Q: The target is a peptidase metallopeptidase domain-containing protein from Pseudomonas.

Target sequence: MTNLSTATLGFTSIRTHDSDIYQTSPDKSHSRKTRAVSAPEKYWPQNSTLKIAVYDADEKALAQIKKAANLWLPHINLTFEFVSGEEGDIRIALDYGETQSGSSALGTNAQQVPLYLPTMVLPNPYDNPRFEAIAAHEFGHALGLHHEHLHPDRTIDFNTPAVYRHFKGHGSDEAIHKDILQRLAGKNVAASEYDKNSIMHYGFSSDVLWKQPAIPWPTRLTELDKSFIASQYPKP

Starting minibinder: MKPKEVLEILEKDPELKETIELFKFSLKFPQIVEVFEEVKENIKNLPESKKERLREKAQLFDSFYVKRQMLELLK

Here is the predicted structure of the unmutated complex.
């Protein structure tokens, strides 16, 4: 019998979250190529239509999901087509396990998810006042964006022992380092300023920070979010 | 019936408790294919009477997604 392990509890993406776009040696100053806070090799083809299936959503829930997706849409050279069937490039399930969080495959890694599994999980929109922010965040992952707090120029002074204690349920220390503490490096990141208010940034309690106030969870796309994604999916 | 209500009934069976805990976990993190496969293996080892109870109760889910996921695991 196999024992269930929680070591793989990523918040935002399938295993490929740890793969193709991270530099293996962060903080090396010799790089002249971008290693983005985004994953360019996971971007959808420009000018394509993404079919989006949403399971078990009534009309109001679907409208909330569409609203969150449409926060990105004006800034990208993609089209979203919400479909009534079970199949789609992005397949969204509403949370039946926890009501406070979401997850999404990173960009085209959704294509590696078996068709009978969803590629994105969102909380129940009726029960979560942060729904639009969470959904917008997950659509950012679906477009190929990483967490902003992994930006090499972040100004967060993590209390590392406190982080490991606080996020103990997240997974192994290696998973915590990878998802919270590491610094992604890359030229795309240098071209895009660190934005502590980015919709892709986590909130952090002051309990995990050295002498700095808590970082609030984001509520909306910033102008930097919009300009960055527009540079990655440029309209003709 | 709401998925939580159906799953709470199923959890009362000691022989299903581990399976239901794994199933709930798989619903939370469905993009982790290894978790889905682990649940499927656990279900595979259940007596047929327990698999049939899972099939029967799956029809009570008022969620297409939860119903499909349980039935897919039973294939």
């Amino acid at each position: 019998m196999t024992n269930l392990s929680t070591a793989t509890l990523g918040f935002t993406s399938i295993r490929t979250h740890d793969s193709d776009i991270y530099q293996t040696s962060p903080d090396k100053s010799h790089s002249r190529k971008t290693r983005a806070v985004s994953a360019p090799e996971k971007y959808w083809p420009q000018n394509s239509t993404l079919k989006i299936a949403v399971y078990d959503a009534d009309e109001k829930a679907l409208a909330q999901i569409k609203k969150a997706a449409n926060l990105w849409l004006p800034h990208i050279n993609l089209t979203f087509e919400f479909v009534s069937g079970e199949e789609g490039d992005i397949r969204i399930a509403l949370d039946y396990g926890e009501t406070q969080s979401g997850s999404s495959a990173l960009g085209t890694n959704a294509q590696q998810v078996p068709l009978y599994l969803p590629t994105m999980v969102l909380p129940n929109p009726y029960d979560n006042p942060r729904f639009e922010a969470i959904a917008a965040h997950e659509f950012g992952h679906a477009l190929g964006l990483h967490h902003e707090h992994l930006h090499p120029d972040r100004t967060i002074d993590f209390n590392t022992p406190a982080v490991y204690r606080h996020f103990k349920g997240h997974g192994s220390d290696e998973a915590i380092h990878k998802d919270i503490l590491q610094r992604l490096a890359g030229k795309n990141v240098a071209a895009s300023e660190y934005d502590k208010n980015s919709i892709m940034h986590y909130g952090f309690s002051s309990d995990v920070l050295w002498k700095q106030p808590a970082i609030p969870w984001p509520t909306r796309l910033t102008e930097l979010d919009k300009s960055f994604i527009a540079s990655q999916y440029p309209k003709p | 019936m709401k998925p939580k209500e159906v799953l709470e009934i199923l959890e009362k069976d000691p022989e299903l408790k581990e399976t239901i805990e794994l199933f709930k976990f798989s619903l939370k993190f469905p993009q982790i294919v290894e978790v889905f496969e682990e649940v499927k293996e656990n279900i595979k080892n259940l007596p047929e009477s327990k698999k049939e109870r899972l099939r029967e109760k799956a029809q009570l889910f008022d969620s297409f997604y939860v119903k499909r996921q349980m039935l897919e695991l039973l294939k």

A: All structures and outcomes here are computed predictions, not measurements, and real binding may differ.

Q: What do the binder swaps Leu27Ala, in helix 2, and Phe29Arg, in the following loop, do?

A: Together they rank far worse than the start, which remains the reference, the best design so far. Leu27 only grazes the target's Val121 and Phe29 has no stable partner, so the old contacts don't explain why the variant cannot be placed reliably.

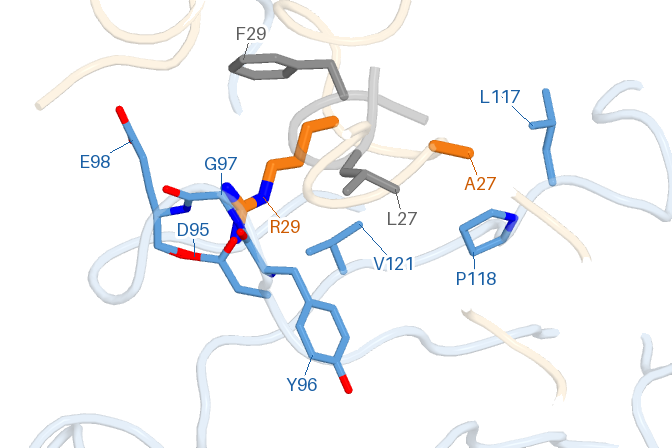
Leu27Ala and Phe29Arg overlaid on the earlier pose, with old side chains gray, new ones orange and target residues, including Val121, blue. Each close-up shows one of several predicted models, with close polar atoms joined by dashes; the text follows the consensus of the predictions, so the two can differ.

Q: What about Tyr65Trp, in helix 5?

A: It is a large predicted loss. Tyr65 nestles against the target's Tyr55, Ala93, Tyr96 and Pro118. Tryptophan yields no trustworthy pose, perhaps because it is too bulky.

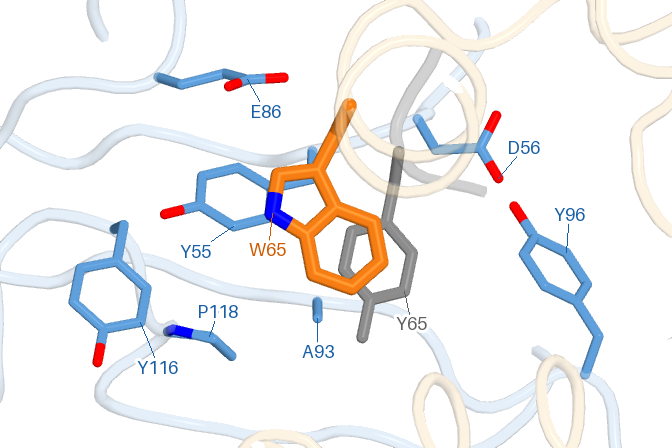
Tyr65Trp with target Tyr55, Ala93, Tyr96 and Pro118.

Q: And Pro30Ile, in the loop?

A: It comes out far behind. Pro30 rests on the target's Pro118 and Val121, while the variant's placement is uncertain. Proline's rigid ring may hold the loop in shape.

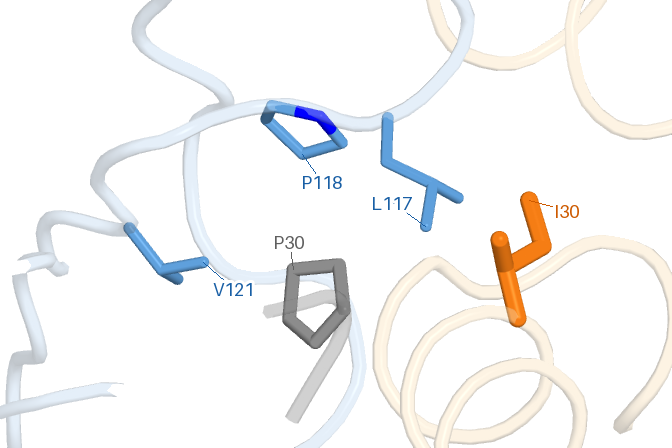
Pro30Ile overlaid on the earlier pose, with target Pro118 and Val121.

Q: How do Leu7Phe, in helix 1, and Glu38Asn, in helix 3, fare?

A: They rank better and become the reference. In a shifted pose, Phe7 reaches the target's Tyr96, where leucine had no lasting contact, while Asn38 gives up glutamate's contact with target Leu4. Neither swap can be credited alone.

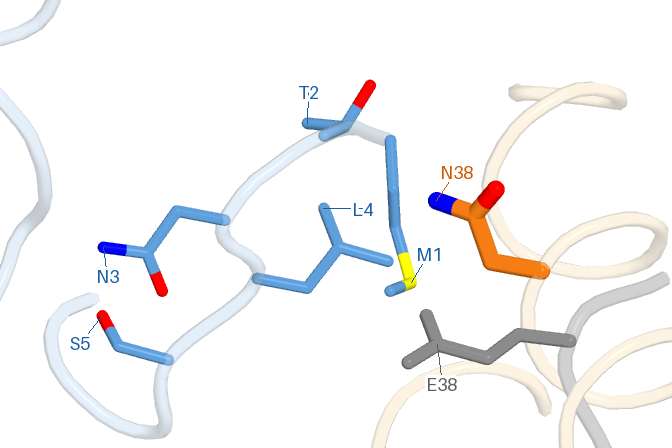
Glu38Asn with target Asn3, Leu4 and Ser5.

Q: What happens with Phe29Tyr plus Arg68Glu, in helix 5?

A: The pair is predicted to be very harmful. Tyr29 adds a hydrogen bond to the target's Thr8 backbone, but the pose moves, and Arg68's salt bridge to target Glu86 and hydrogen bond to the Tyr116 backbone vanish. Glu86 may repel the new glutamate.

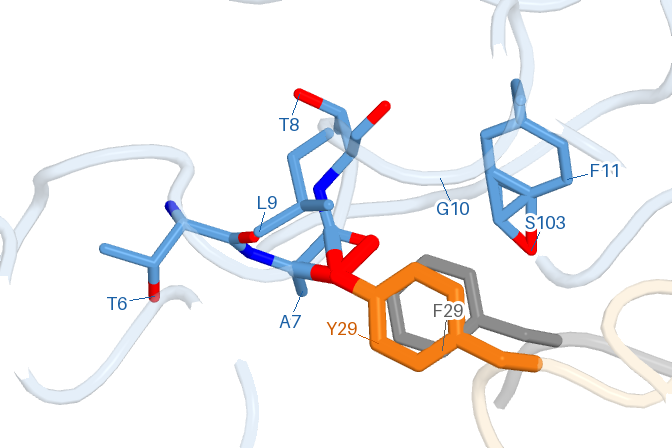
Phe29Tyr with target Thr8 and Ser103.

Q: And Phe25Tyr, in helix 2, with Gln31Phe, in the loop?

A: This is a predicted gain, and both join the reference. Position 25 lets go of the target's Ser5. Phe31 trades glutamine's hydrogen bond to target Ser103 for broader packing across Ser103, Ser104, Ala105, Val113 and Thr119. A flat ring plausibly suits that patch, though its effect isn't isolated.

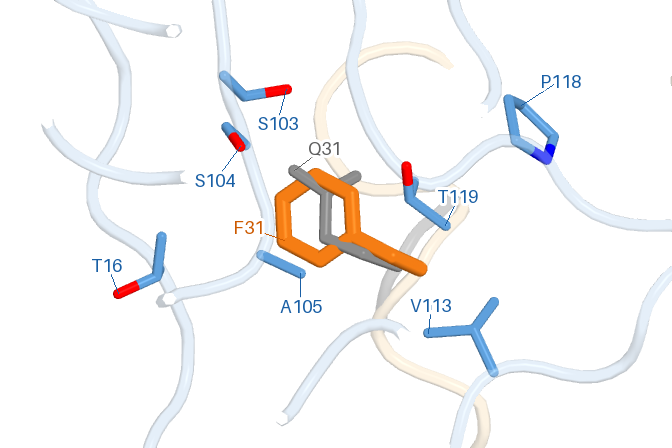
Gln31Phe with target Ser103, Ala105, Val113 and Thr119.

Q: What of Glu34Phe and Phe36Glu, both in helix 3?

A: They are far inferior by the score. Phe34 finds a new contact with the target's Leu9, but where Phe36 lay against target Tyr116 and Leu117, glutamate merely brushes Tyr116. A charge probably suits this hydrophobic surface poorly.

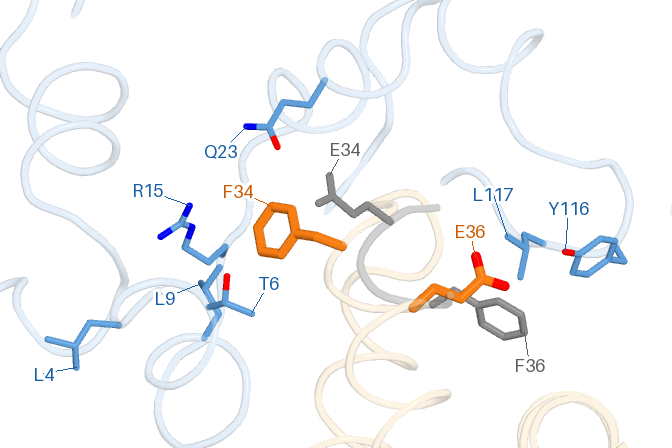
Glu34Phe and Phe36Glu with target Leu9, Tyr116 and Leu117.

Q: How does Phe31Gln do alongside Arg68Ser?

A: That variant ranks much worse. Gln31 stays on its patch, hydrogen-bonding to the target's Ser103 and Thr119, while Ser68 loses arginine's contacts with target Tyr55, Glu86 and Tyr116. Serine is presumably too short, though either swap could contribute.

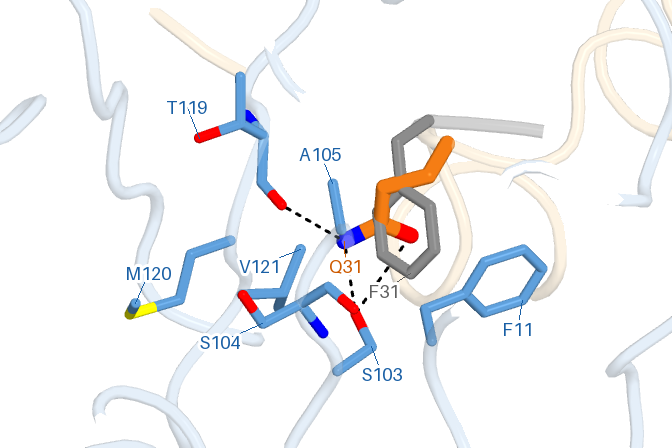
Phe31Gln with target Ser103, Ser104 and Thr119.

Q: What about Phe29Tyr alone?

A: It is predicted to be harmless, ranking about level, and the reference keeps Phe29. Either ring leans on the target's Ser103. This suggests Arg68Glu drives the loss when the two are paired, although the reference has since changed.

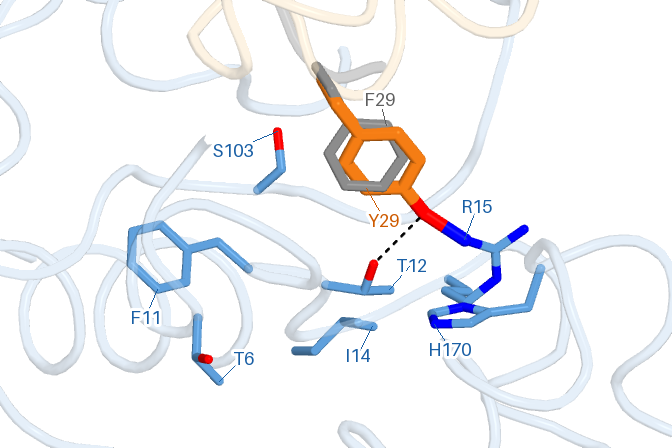
Phe29Tyr with target Thr12 and Ser103.

Q: And Phe29His?

A: It ranks worse. Histidine leaves the target's Ser103 and only skims Ile14. Its smaller, more polar ring may fill this spot less well than phenylalanine or tyrosine.

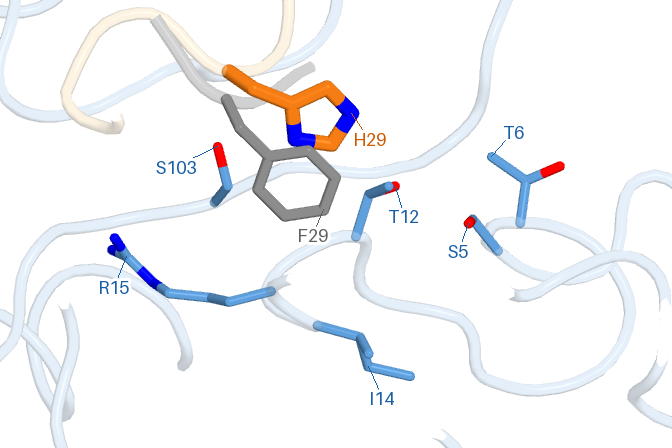
Phe29His with target Ile14 and Ser103.

Q: What do Val35Leu and Phe36Lys do in helix 3?

A: They bring a large predicted loss. Neither residue at 35 engages the target consistently. Lys36 gives up the ring's packing against target Tyr116 and scarcely reaches Leu117. Both charges at 36 now accompany losses, hinting at a need for a hydrophobic side chain.

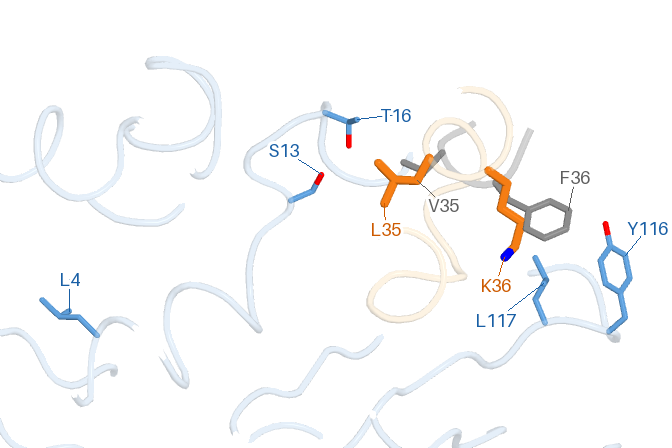
Val35Leu and Phe36Lys with target Tyr116 and Leu117.

Q: How does Tyr65Asn compare?

A: It comes out ahead in the prediction and becomes the reference. Tyr65 was touching the target's Ala93 and Pro118. In a shifted pose, Asn65 meets target Tyr55 and Pro118 and makes a backbone hydrogen bond to Asp56, which the binder's Ser63 and Phe64 now also bond to. Given tryptophan's loss, a smaller residue may let this segment settle better.

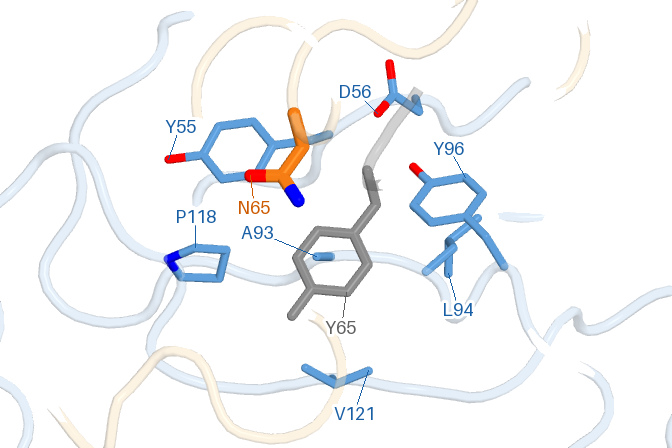
Tyr65Asn with target Tyr55, Asp56 and Pro118.

Q: And Lys4Leu, in helix 1, with Gln69Arg, in helix 5?

A: They fall far behind. Position 69 touches the target's Leu117 either way, but Leu4 exchanges lysine's salt bridge with target Glu98 for a faint touch on Tyr96. The lost charge pair may matter, though the trial doesn't separate the swaps.

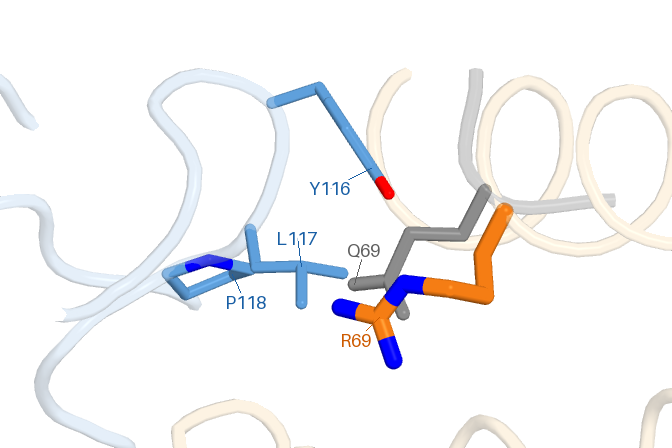
Gln69Arg with target Tyr116, Leu117 and Pro118.

Q: What about Pro3Lys, in helix 1, with Arg68Val?

A: By the score, this is much inferior. Lys3 forms a salt bridge with the target's Asp95 in place of proline's contact with Tyr96. Val68 hardly reaches target Tyr116, and its side chain cannot supply arginine's hydrogen bond.

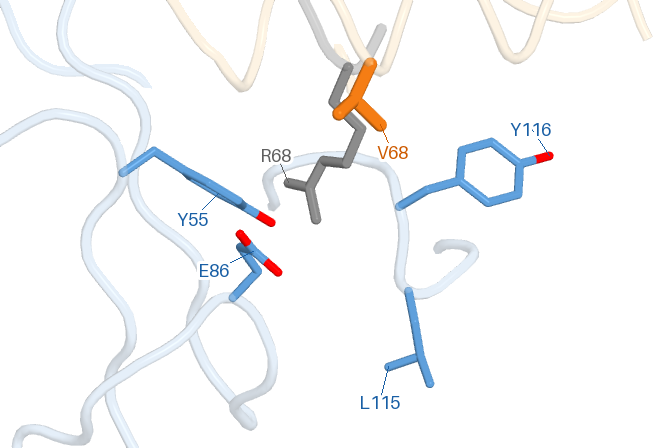
Arg68Val with target Glu86 and Tyr116.

Q: What does Pro3Ile do by itself?

A: It ranks far worse. Isoleucine keeps the target's Tyr96 and adds Tyr55 and Asp56, but the binder shifts, separating its Phe29, Phe36 and Ser63 from target Thr12, Tyr116 and Asp56, respectively. Local gains seem to cost the fit elsewhere.

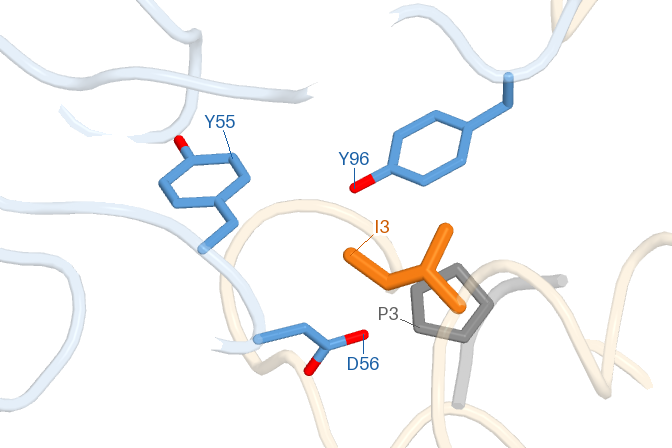
Pro3Ile with target Tyr55, Asp56 and Tyr96, the old binder overlaid on the new pose.

Q: And Ile32His, in the loop?

A: The ranking is essentially unchanged, so the reference stands. Contact moves from the target's Arg15 to neighboring Thr16, suggesting some tolerance here.

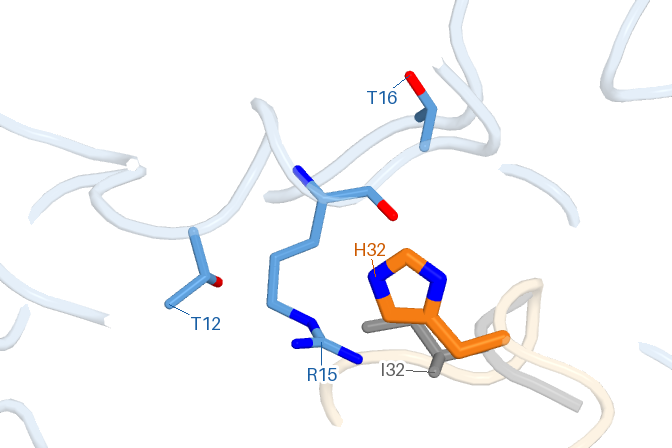
Ile32His with target Arg15 and Thr16.

Q: How do Pro3Met and Arg68Ile fare?

A: They are predicted to be strongly harmful. Met3 still meets the target's Tyr96, and Ile68 its Tyr116, but arginine's hydrogen bond is gone and the binder's Phe64 slips off target Tyr55. Hydrophobic contact alone may not preserve the pose.

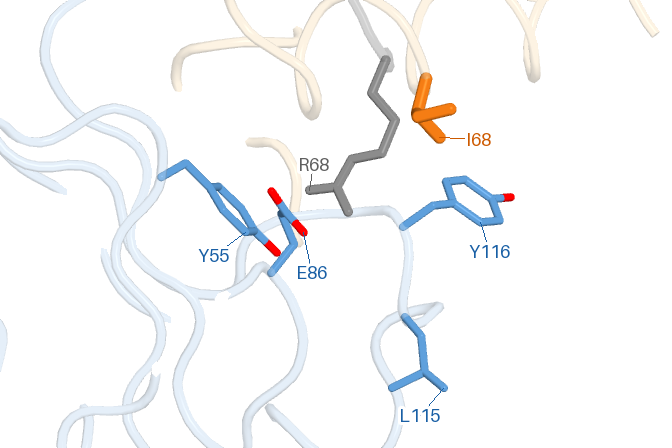
Arg68Ile with target Tyr55 and Tyr116.

Q: What about Pro30Ser with Phe31His?

A: The predicted loss is large. Ser30 hydrogen-bonds to the target's Pro118 backbone but loses Val121. His31 bonds to target His17 and Ser104 but loses Val113 and Thr119. The new polar contacts apparently don't compensate for lost packing or loop rigidity.

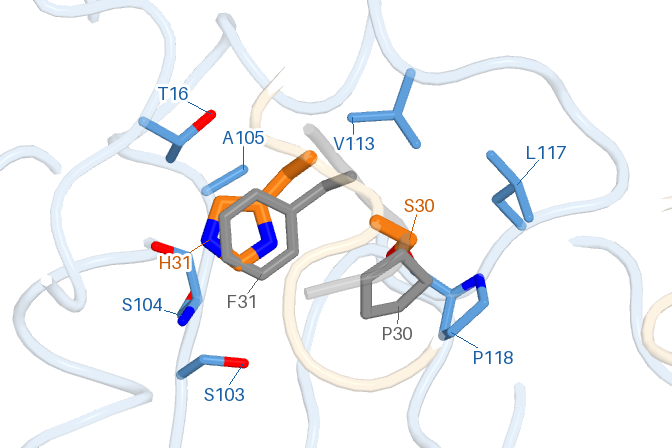
Pro30Ser and Phe31His with target Ser104, Val113 and Pro118.

Q: Which design ranks best overall?

A: The one carrying Leu7Phe, Phe25Tyr, Gln31Phe, Glu38Asn and Tyr65Asn. It ranks far better than the start, and its interface is confidently predicted.

Its sequence: MKPKEVFEILEKDPELKETIELFKYSLKFPFIVEVFENVKENIKNLPESKKERLREKAQLFDSFNVKRQMLELLK

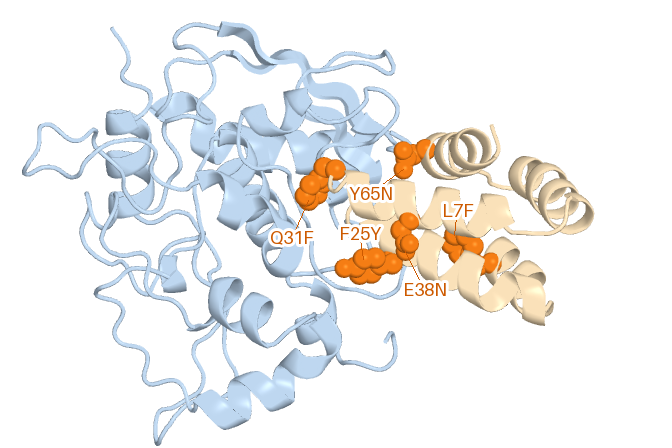
The whole final complex, with the target pale blue, the binder pale orange and side chains that differ from the start as orange spheres.

Q: What does this target want from a binder?

A: The predictions favor a loop of rings: phenylalanine or tyrosine at 29 against the target's Ser103, Pro30 against its Pro118 and Val121, and Phe31 across its Ser103 to Ala105, Val113 and Thr119. They also favor hydrophobic Phe36 on target Tyr116 and Leu117.

In helix 5, they prefer compact Asn65, with binder positions 63 to 65 hydrogen-bonding to the target's Asp56, and the long donor Arg68 reaching its Tyr116 backbone. In helix 1, they favor Pro3 on target Tyr96 and positive Lys4 beside target Glu98.

They disfavor isoleucine at 3 or 30, histidine at 29 and tryptophan at 65. Charges at 36 and replacements of Lys4 or Arg68 also look costly, although that evidence, like the case for Phe31, comes only from paired swaps.